Q: What is the target?

A: Oligoribonuclease from Marinobacter nauticus, an enzyme that degrades very short RNAs. The site combines an acidic cluster, a hydrophobic patch and lysine-bearing surroundings. All structures and binding effects here are computed, not measured.

Q: These are the starting sequences.

Target: MSNGDRLIWIDLEMTGLDPEQERIIEMASIITDSQLNIVAEGPVIAIHQPDSLLEQMDEWCTRTHGASGLTQRVKESTISEAEAEQQTLEFLGKHLEPGQSPLCGNSIGQDRRFLVKYMPKLEAFFHYRNLDVSTVKELARRWRPDVLEGVKKQGSHLALDDIRDSINELRHYRDHFFKL

Minibinder: DAVDDALRRTIYSILFVLRYLDKTEGATGNPARERQIVEMEEYLTRLLREIRRLRRENRRRHRHGHHRHHR

In silico complex, binder last:
Amino acid sequence: MSNGDRLIWIDLEMTGLDPEQERIIEMASIITDSQLNIVAEGPVIAIHQPDSLLEQMDEWCTRTHGASGLTQRVKESTISEAEAEQQTLEFLGKHLEPGQSPLCGNSIGQDRRFLVKYMPKLEAFFHYRNLDVSTVKELARRWRPDVLEGVKKQGSHLALDDIRDSINELRHYRDHFFKL
Amino acid sequence: DAVDDALRRTIYSILFVLRYLDKTEGATGNPARERQIVEMEEYLTRLLREIRRLRRENRRRHRHGHHRHHR
Repeated sequence: MSNGDRLIWIDLEMTGLDPEQERIIEMASIITDSQLNIVAEGPVIAIHQPDSLLEQMDEWCTRTHGASGLTQRVKESTISEAEAEQQTLEFLGKHLEPGQSPLCGNSIGQDRRFLVKYMPKLEAFFHYRNLDVSTVKELARRWRPDVLEGVKKQGSHLALDDIRDSINELRHYRDHFFKL
Repeated sequence: DAVDDALRRTIYSILFVLRYLDKTEGATGNPARERQIVEMEEYLTRLLREIRRLRRENRRRHRHGHHRHHR
């Protein structure tokens, strides 16, 4: 068994999509082996942000994070972005060496833009490549929409569950879309 | 300027909602998910109206700015 083949899965929740204006408010991570079996689940971290930033979220973002309870967890949190970065690096370092895994998830390039700006030490831990399940999804949409229709998700919008959804989606494509 | 910033923010709000719609794609019959989809669709409709409003405002400002240069 090689730790060099393990995959790091990340999901971020943010106040919006523009990393120049928005901030990270939740982070979760999961490590799998190369066959997508879960090796370890990392900390789920609500990251403190000032009330003034949270008040600037758009209407839908405000309702969604309010309804999920995330906004309250963010207000109550005492964990900064740098502290969340450190806790996540400590978790990842137990299971991998720097540079061994691409950054994995759905539309994960967007998450990476936030990491470059706000968590540069964590960003540097990943290989420069992404493993973006949304790329495979775009191919399935065009070439095998029947396979895409078979994807099942919880869609809870909680970071850890969203990561599990991403892993399950890639398993679905391995089993039904790729010829192995 | 302020109109351009508002257009940019509205576009980012649309993209953010679309990200969540994409995350819920994969259909399960969950009443909470179904309500969230309805709410997202209603919000997108309002954002599209806001885009139309901002585009009219942008044209108006360009006309008035042009006239100021020609006085």

What happens on changing the binder's Phe16 to Leu, Val17 to Ile and Glu39 to Ala?

A: Phe16 packs against target Gly16, Leu17, Trp60 and Cys61, Val17 meets Trp60, and Glu39 grazes Arg63. The calculation favors this mutant, making it the best design so far. Leu16 keeps Leu17 and Cys61, while Ile17 and Ala39 touch Trp60. More nonpolar contact there may help, though no change is isolated.

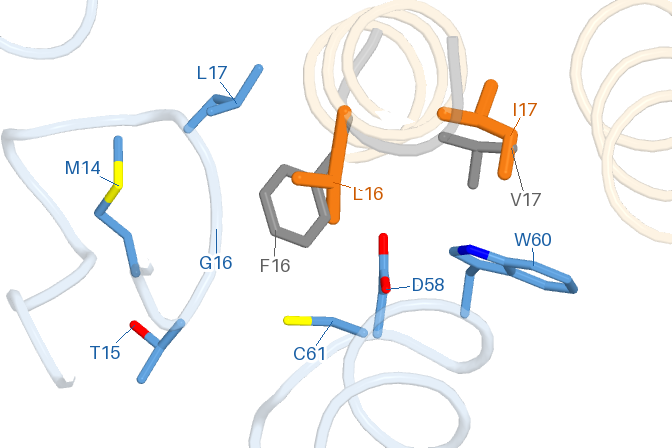
Phe16 to Leu and Val17 to Ile near target Leu17, Trp60 and Cys61, with old side chains gray, new ones orange and target residues blue. In every panel, a dashed line is a polar contact in that particular model; a bond that most other predictions lack is treated as absent in the text.

Q: Arg33 to Leu, Met40 to Ile and His67 to Arg?

A: Arg33 hydrogen-bonds to the target backbone at Gln154 and Gly155, Met40 rests on Trp60, and His67 has no steady partner. This mutant is far inferior by the score. No reliable pose emerges, leaving the cause unclear.

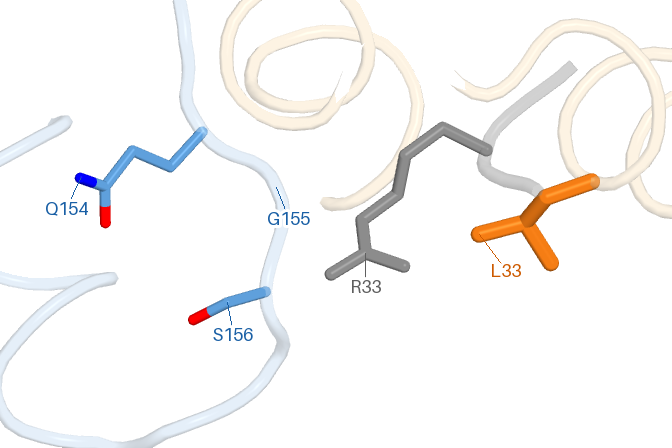
Arg33 to Leu, overlaid on the earlier pose, near target Gln154, Gly155 and Ser156.

Q: Arg8 to Val and Glu25 to Tyr?

A: Arg8 forms a salt bridge with target Asp18, and loop residue Glu25 skims Arg141 and Lys153. The calculation disfavors the pair. Tyr25 reaches target Leu148, but Val8 has no steady contact and hydrogen bonds disappear elsewhere. The lost salt bridge may contribute.

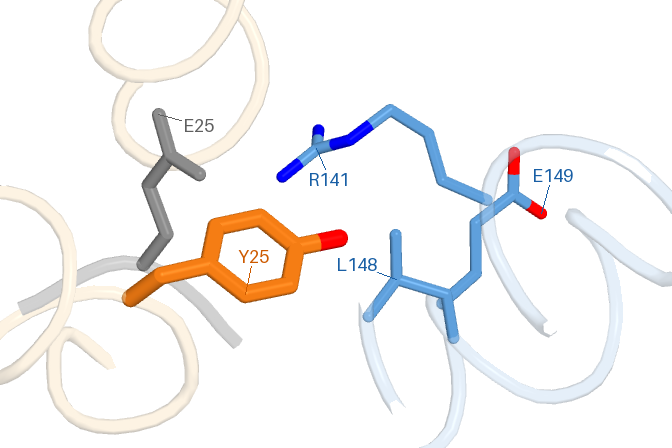
Glu25 to Tyr near target Arg141, Leu148 and Glu149.

Q: Glu25 to Ala, Met40 to Leu and Tyr43 to Trp?

A: Glu25 has only glancing contacts, but on the second helix Met40 and Tyr43 both pack against target Trp60, Tyr43 also against Glu59. By the score, the mutant is much inferior. Its placement is uncertain; reshaping both neighbors of Trp60 may spoil the fit.

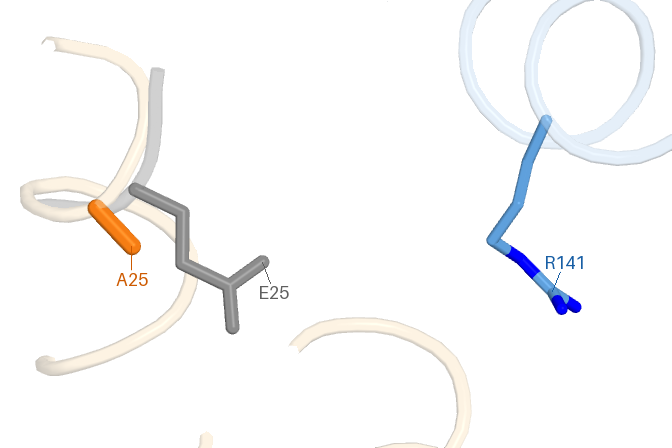
Glu25 to Ala near target Arg141.

Q: Tyr12 to Arg and Leu16 to Glu?

A: Both first-helix residues cover target Leu17; Tyr12 also touches Asp18, and Leu16 touches Cys61. The calculation strongly disfavors this mutant. It finds no dependable pose, plausibly because charges suit a hydrophobic patch poorly.

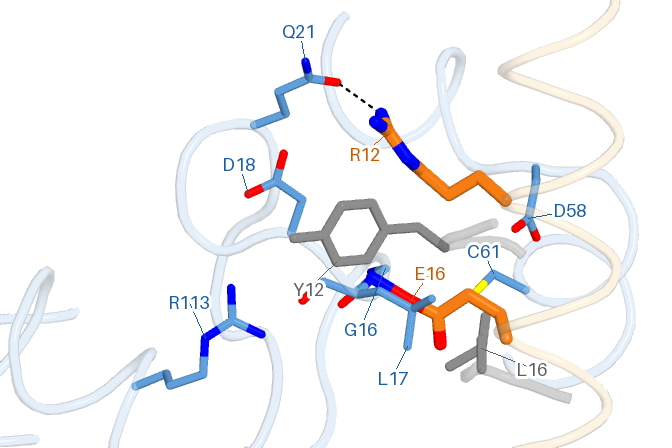
Tyr12 to Arg and Leu16 to Glu near target Leu17, Asp18 and Cys61.

Q: Asp22 to Gln and Glu25 to Gln?

A: Asp22 salt-bridges target Lys137 and makes backbone hydrogen bonds with Lys137 and Lys153, while Glu25 is peripheral. The result is far inferior by the score. The pose is unresolved, and neutral Gln22 could not preserve the salt bridge, a possible cause.

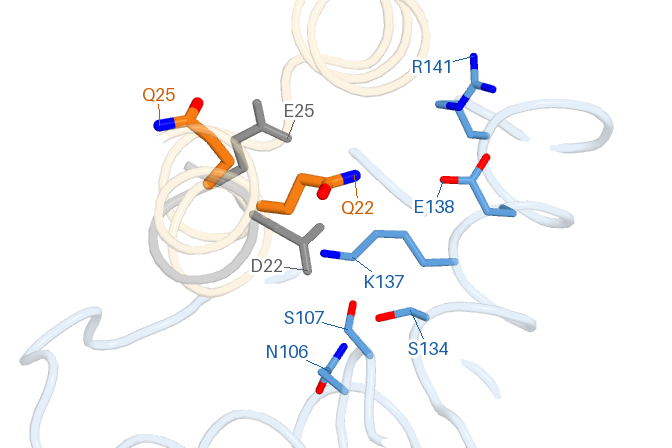
Asp22 to Gln and Glu25 to Gln near target Lys137 and Arg141.

Q: Asp22 to Tyr and Ala27 to Gly?

A: Asp22 pairs with target Lys137, and Ala27 brushes Lys153. This mutant is heavily disfavored by the calculation, with no trustworthy pose. Removing the acid may again matter, though glycine could also loosen the loop.

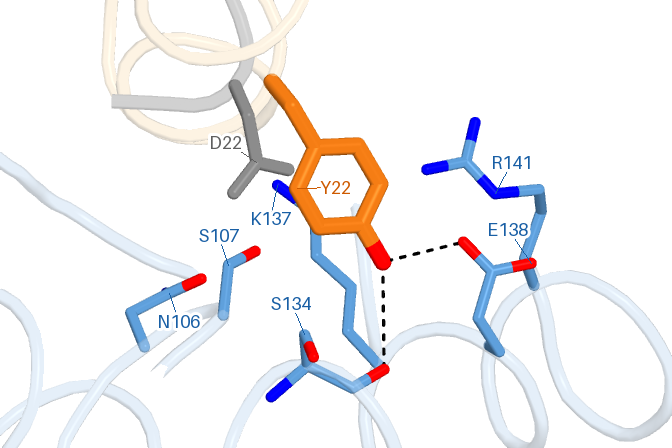
Asp22 to Tyr near target Lys137, Glu138 and Arg141.

Q: Ser13 to Gly, Glu25 to Lys and Arg33 to Lys?

A: Ser13 hydrogen-bonds to target Asp58, Glu25 skims Arg141 and Lys153, and Arg33 holds the Gln154 to Ser156 loop. Superior by the score, this becomes the best design so far. Gly13 and Lys33 give up those bonds, and binder Tyr20 and Asp22 lose hydrogen bonds too. However, Lys25 makes a backbone hydrogen bond with target Lys153, Ala27 packs against that residue, Thr24 bonds to His157 and Leu16 reaches Trp60. A reseated binder loop may outweigh the losses.

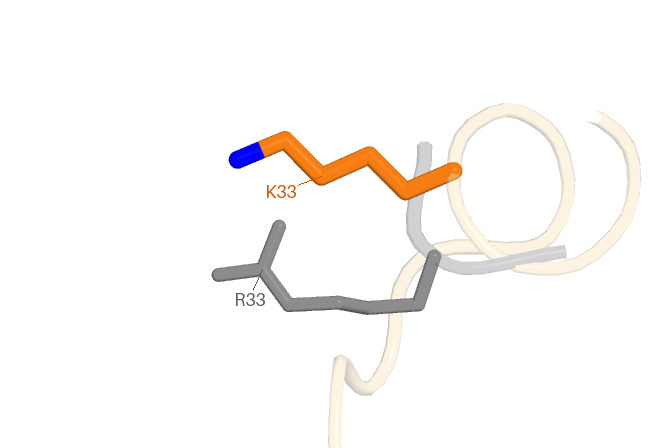
Arg33 to Lys, with the old binder overlaid on the new pose and no target residue close enough to draw.

Q: Arg8 to His, Lys23 to Tyr and Ala27 to Glu?

A: Arg8 pairs with target Asp18, Lys23 bridges Asp11, Glu13 and Asp162, and Ala27 lies against Lys153. The calculation disfavors this mutant by a wide margin and cannot place it reliably. Stripping positive charge opposite those acids is a likely reason.

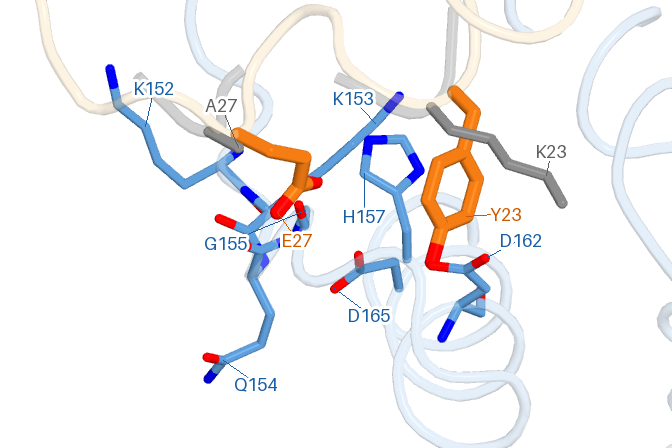
Lys23 to Tyr and Ala27 to Glu, overlaid on the earlier pose, near target Lys153, His157 and Asp162.

Q: Tyr12 to Asn and Tyr20 to His?

A: Tyr12 covers target Leu17 and Asp18; Tyr20 sits against Trp60, Thr64 and His157. The score marks this mutant as far inferior. No convincing pose appears, perhaps because smaller polar side chains cover these surfaces poorly.

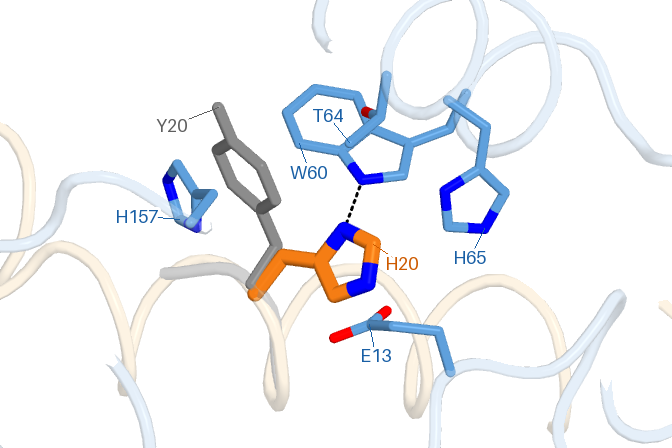
Tyr20 to His near target Trp60, Thr64 and His157.

Q: Arg9 to Leu, Ile17 to Gln and Tyr20 to Glu?

A: Arg9 has no steady partner, whereas Ile17 and Tyr20 both meet target Trp60. The combination is strongly disfavored by the calculation. Its pose is uncertain, but polar replacements probably suit the tryptophan ring badly.

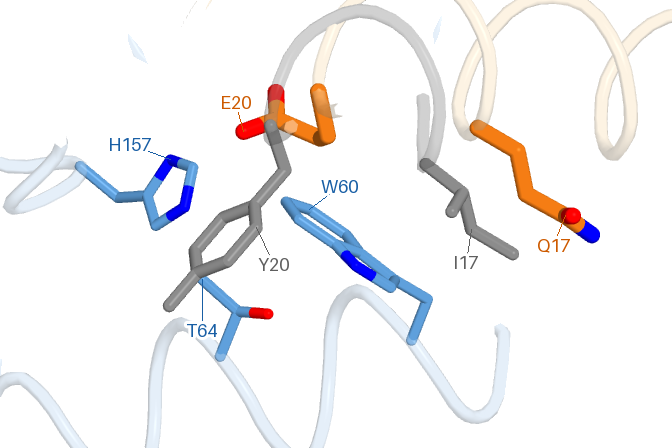
Ile17 to Gln and Tyr20 to Glu near target Trp60, Thr64 and His157.

Q: Arg9 to Lys, Leu16 to Ile and Ala27 to Gly?

A: Arg9 is unengaged, Leu16 touches target Leu17, Trp60 and Cys61, and Ala27 meets Lys153. This mutant is much inferior by the score. Lys9 stays unengaged, Ile16 trades Trp60 for Gly16, and Gly27 only grazes Lys153. Poorer packing may contribute, but these modest shifts hardly explain so large a drop.

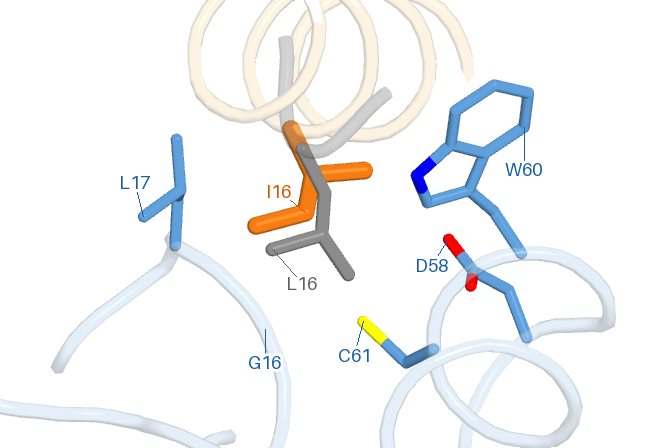
Leu16 to Ile near target Gly16, Leu17, Trp60 and Cys61.

Q: Asp5 to Arg and Leu16 to Phe?

A: Asp5 makes no steady contact, and Leu16 sits among target Leu17, Trp60 and Cys61. The calculation favors this mutant, now the best design so far. Phe16 keeps those partners and adds Gly16, Thr64 and His65, while binder Lys23 packs against Asp162. The ring probably fills the patch better, so the earlier gain with leucine may have come from its companion changes. Arg5 has no steady partner, though its charge could matter.

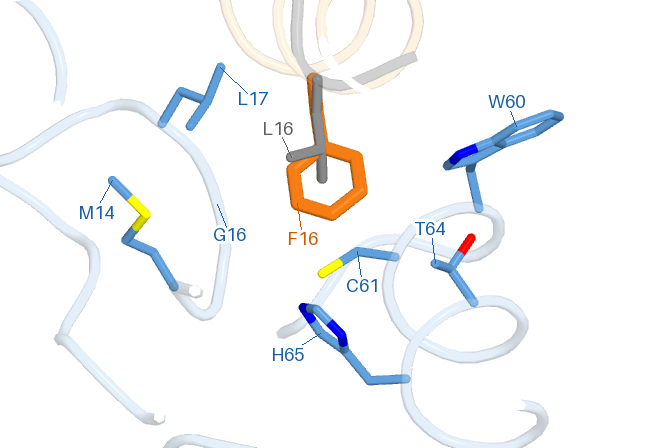
Leu16 to Phe near target Leu17, Trp60, Cys61, Thr64 and His65.

Q: Arg8 to Lys and Tyr12 to Val?

A: Arg8 salt-bridges target Asp18, and Tyr12 spans Leu17 and Asp18. By the score, the pair is far inferior. Lys8 loses the bridge, Val12 keeps only Leu17, and binder Phe16 slips off Thr64 and His65. Reach seems to matter beyond charge or hydrophobicity alone.

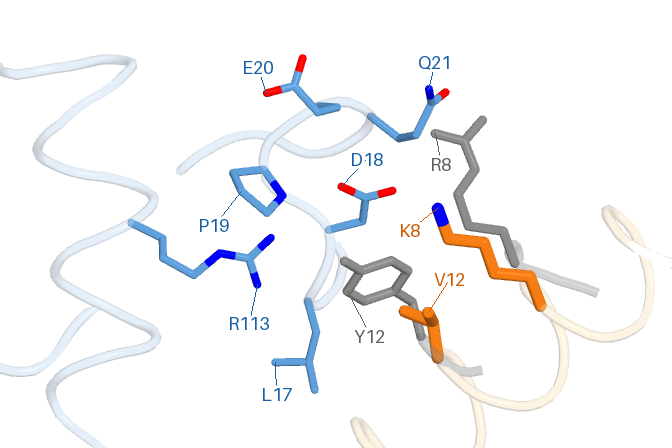
Arg8 to Lys and Tyr12 to Val near target Leu17 and Asp18.

Q: Tyr20 to Phe, Lys23 to Arg and Ala27 to Arg?

A: Tyr20 touches target Trp60, Thr64 and His157, Lys23 bridges Asp11, Glu13 and Asp162, and Ala27 meets Lys153. The calculation strongly disfavors this mutant. Arg27 gains salt bridges to Asp162 and Asp165, but Arg23 loses Asp162, Phe20 and Thr24 lose His157, and Phe16 loses Thr64 and His65. The new bridges apparently cannot offset the disturbed fit.

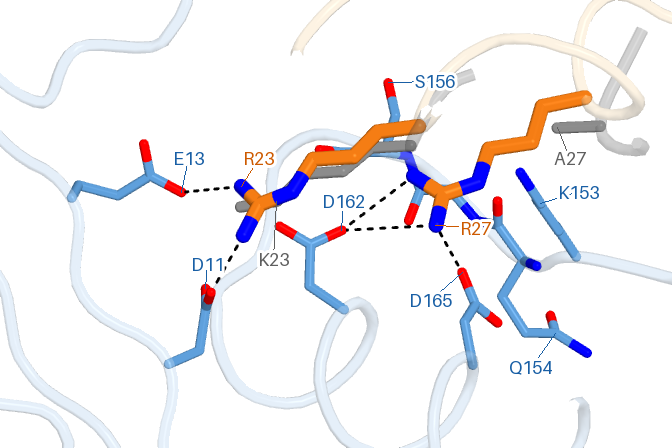
Lys23 to Arg and Ala27 to Arg near target Asp11, Glu13, Asp162 and Asp165.

Q: Which design is best overall?

A: The mutant from Asp5 to Arg and Leu16 to Phe. It is far superior to the start by the score, with a confidently predicted interface. It carries Arg5, Gly13, Ile17, Lys25, Lys33 and Ala39, with Phe16 restored.

Final sequence: DAVDRALRRTIYGILFILRYLDKTKGATGNPAKERQIVAMEEYLTRLLREIRRLRRENRRRHRHGHHRHHR

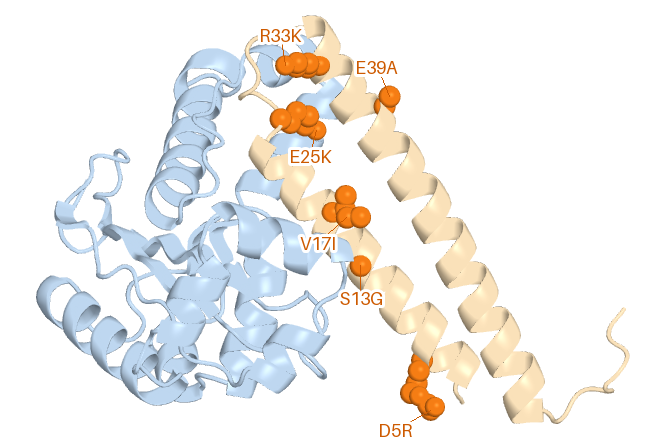
The final complex, with the target pale blue, the binder pale orange and side chains differing from the start as orange spheres.

Q: What does this target want from a binder?

A: Changes come in groups, so individual preferences are inferences. The predictions favor a first helix that lays Tyr12, Phe16, Ile17 and Tyr20 across target Leu17, Trp60, Cys61 and their neighbors. Around these, they favor binder Arg8 opposite Asp18, Arg19 and Lys23 at the Asp11 and Glu13 cluster, and Asp22 opposite Lys137. Binder Thr24 bonds to His157, and the loop bearing Lys25 and Ala27 holds Lys153.

They disfavor mutants that put charged or small polar side chains on the hydrophobic patch, remove the salt bridges or replace Met40 beside Trp60. Even conservative swaps, such as Lys8, Ile16, Phe20 and Arg23, occur only in mutants predicted to bind much worse.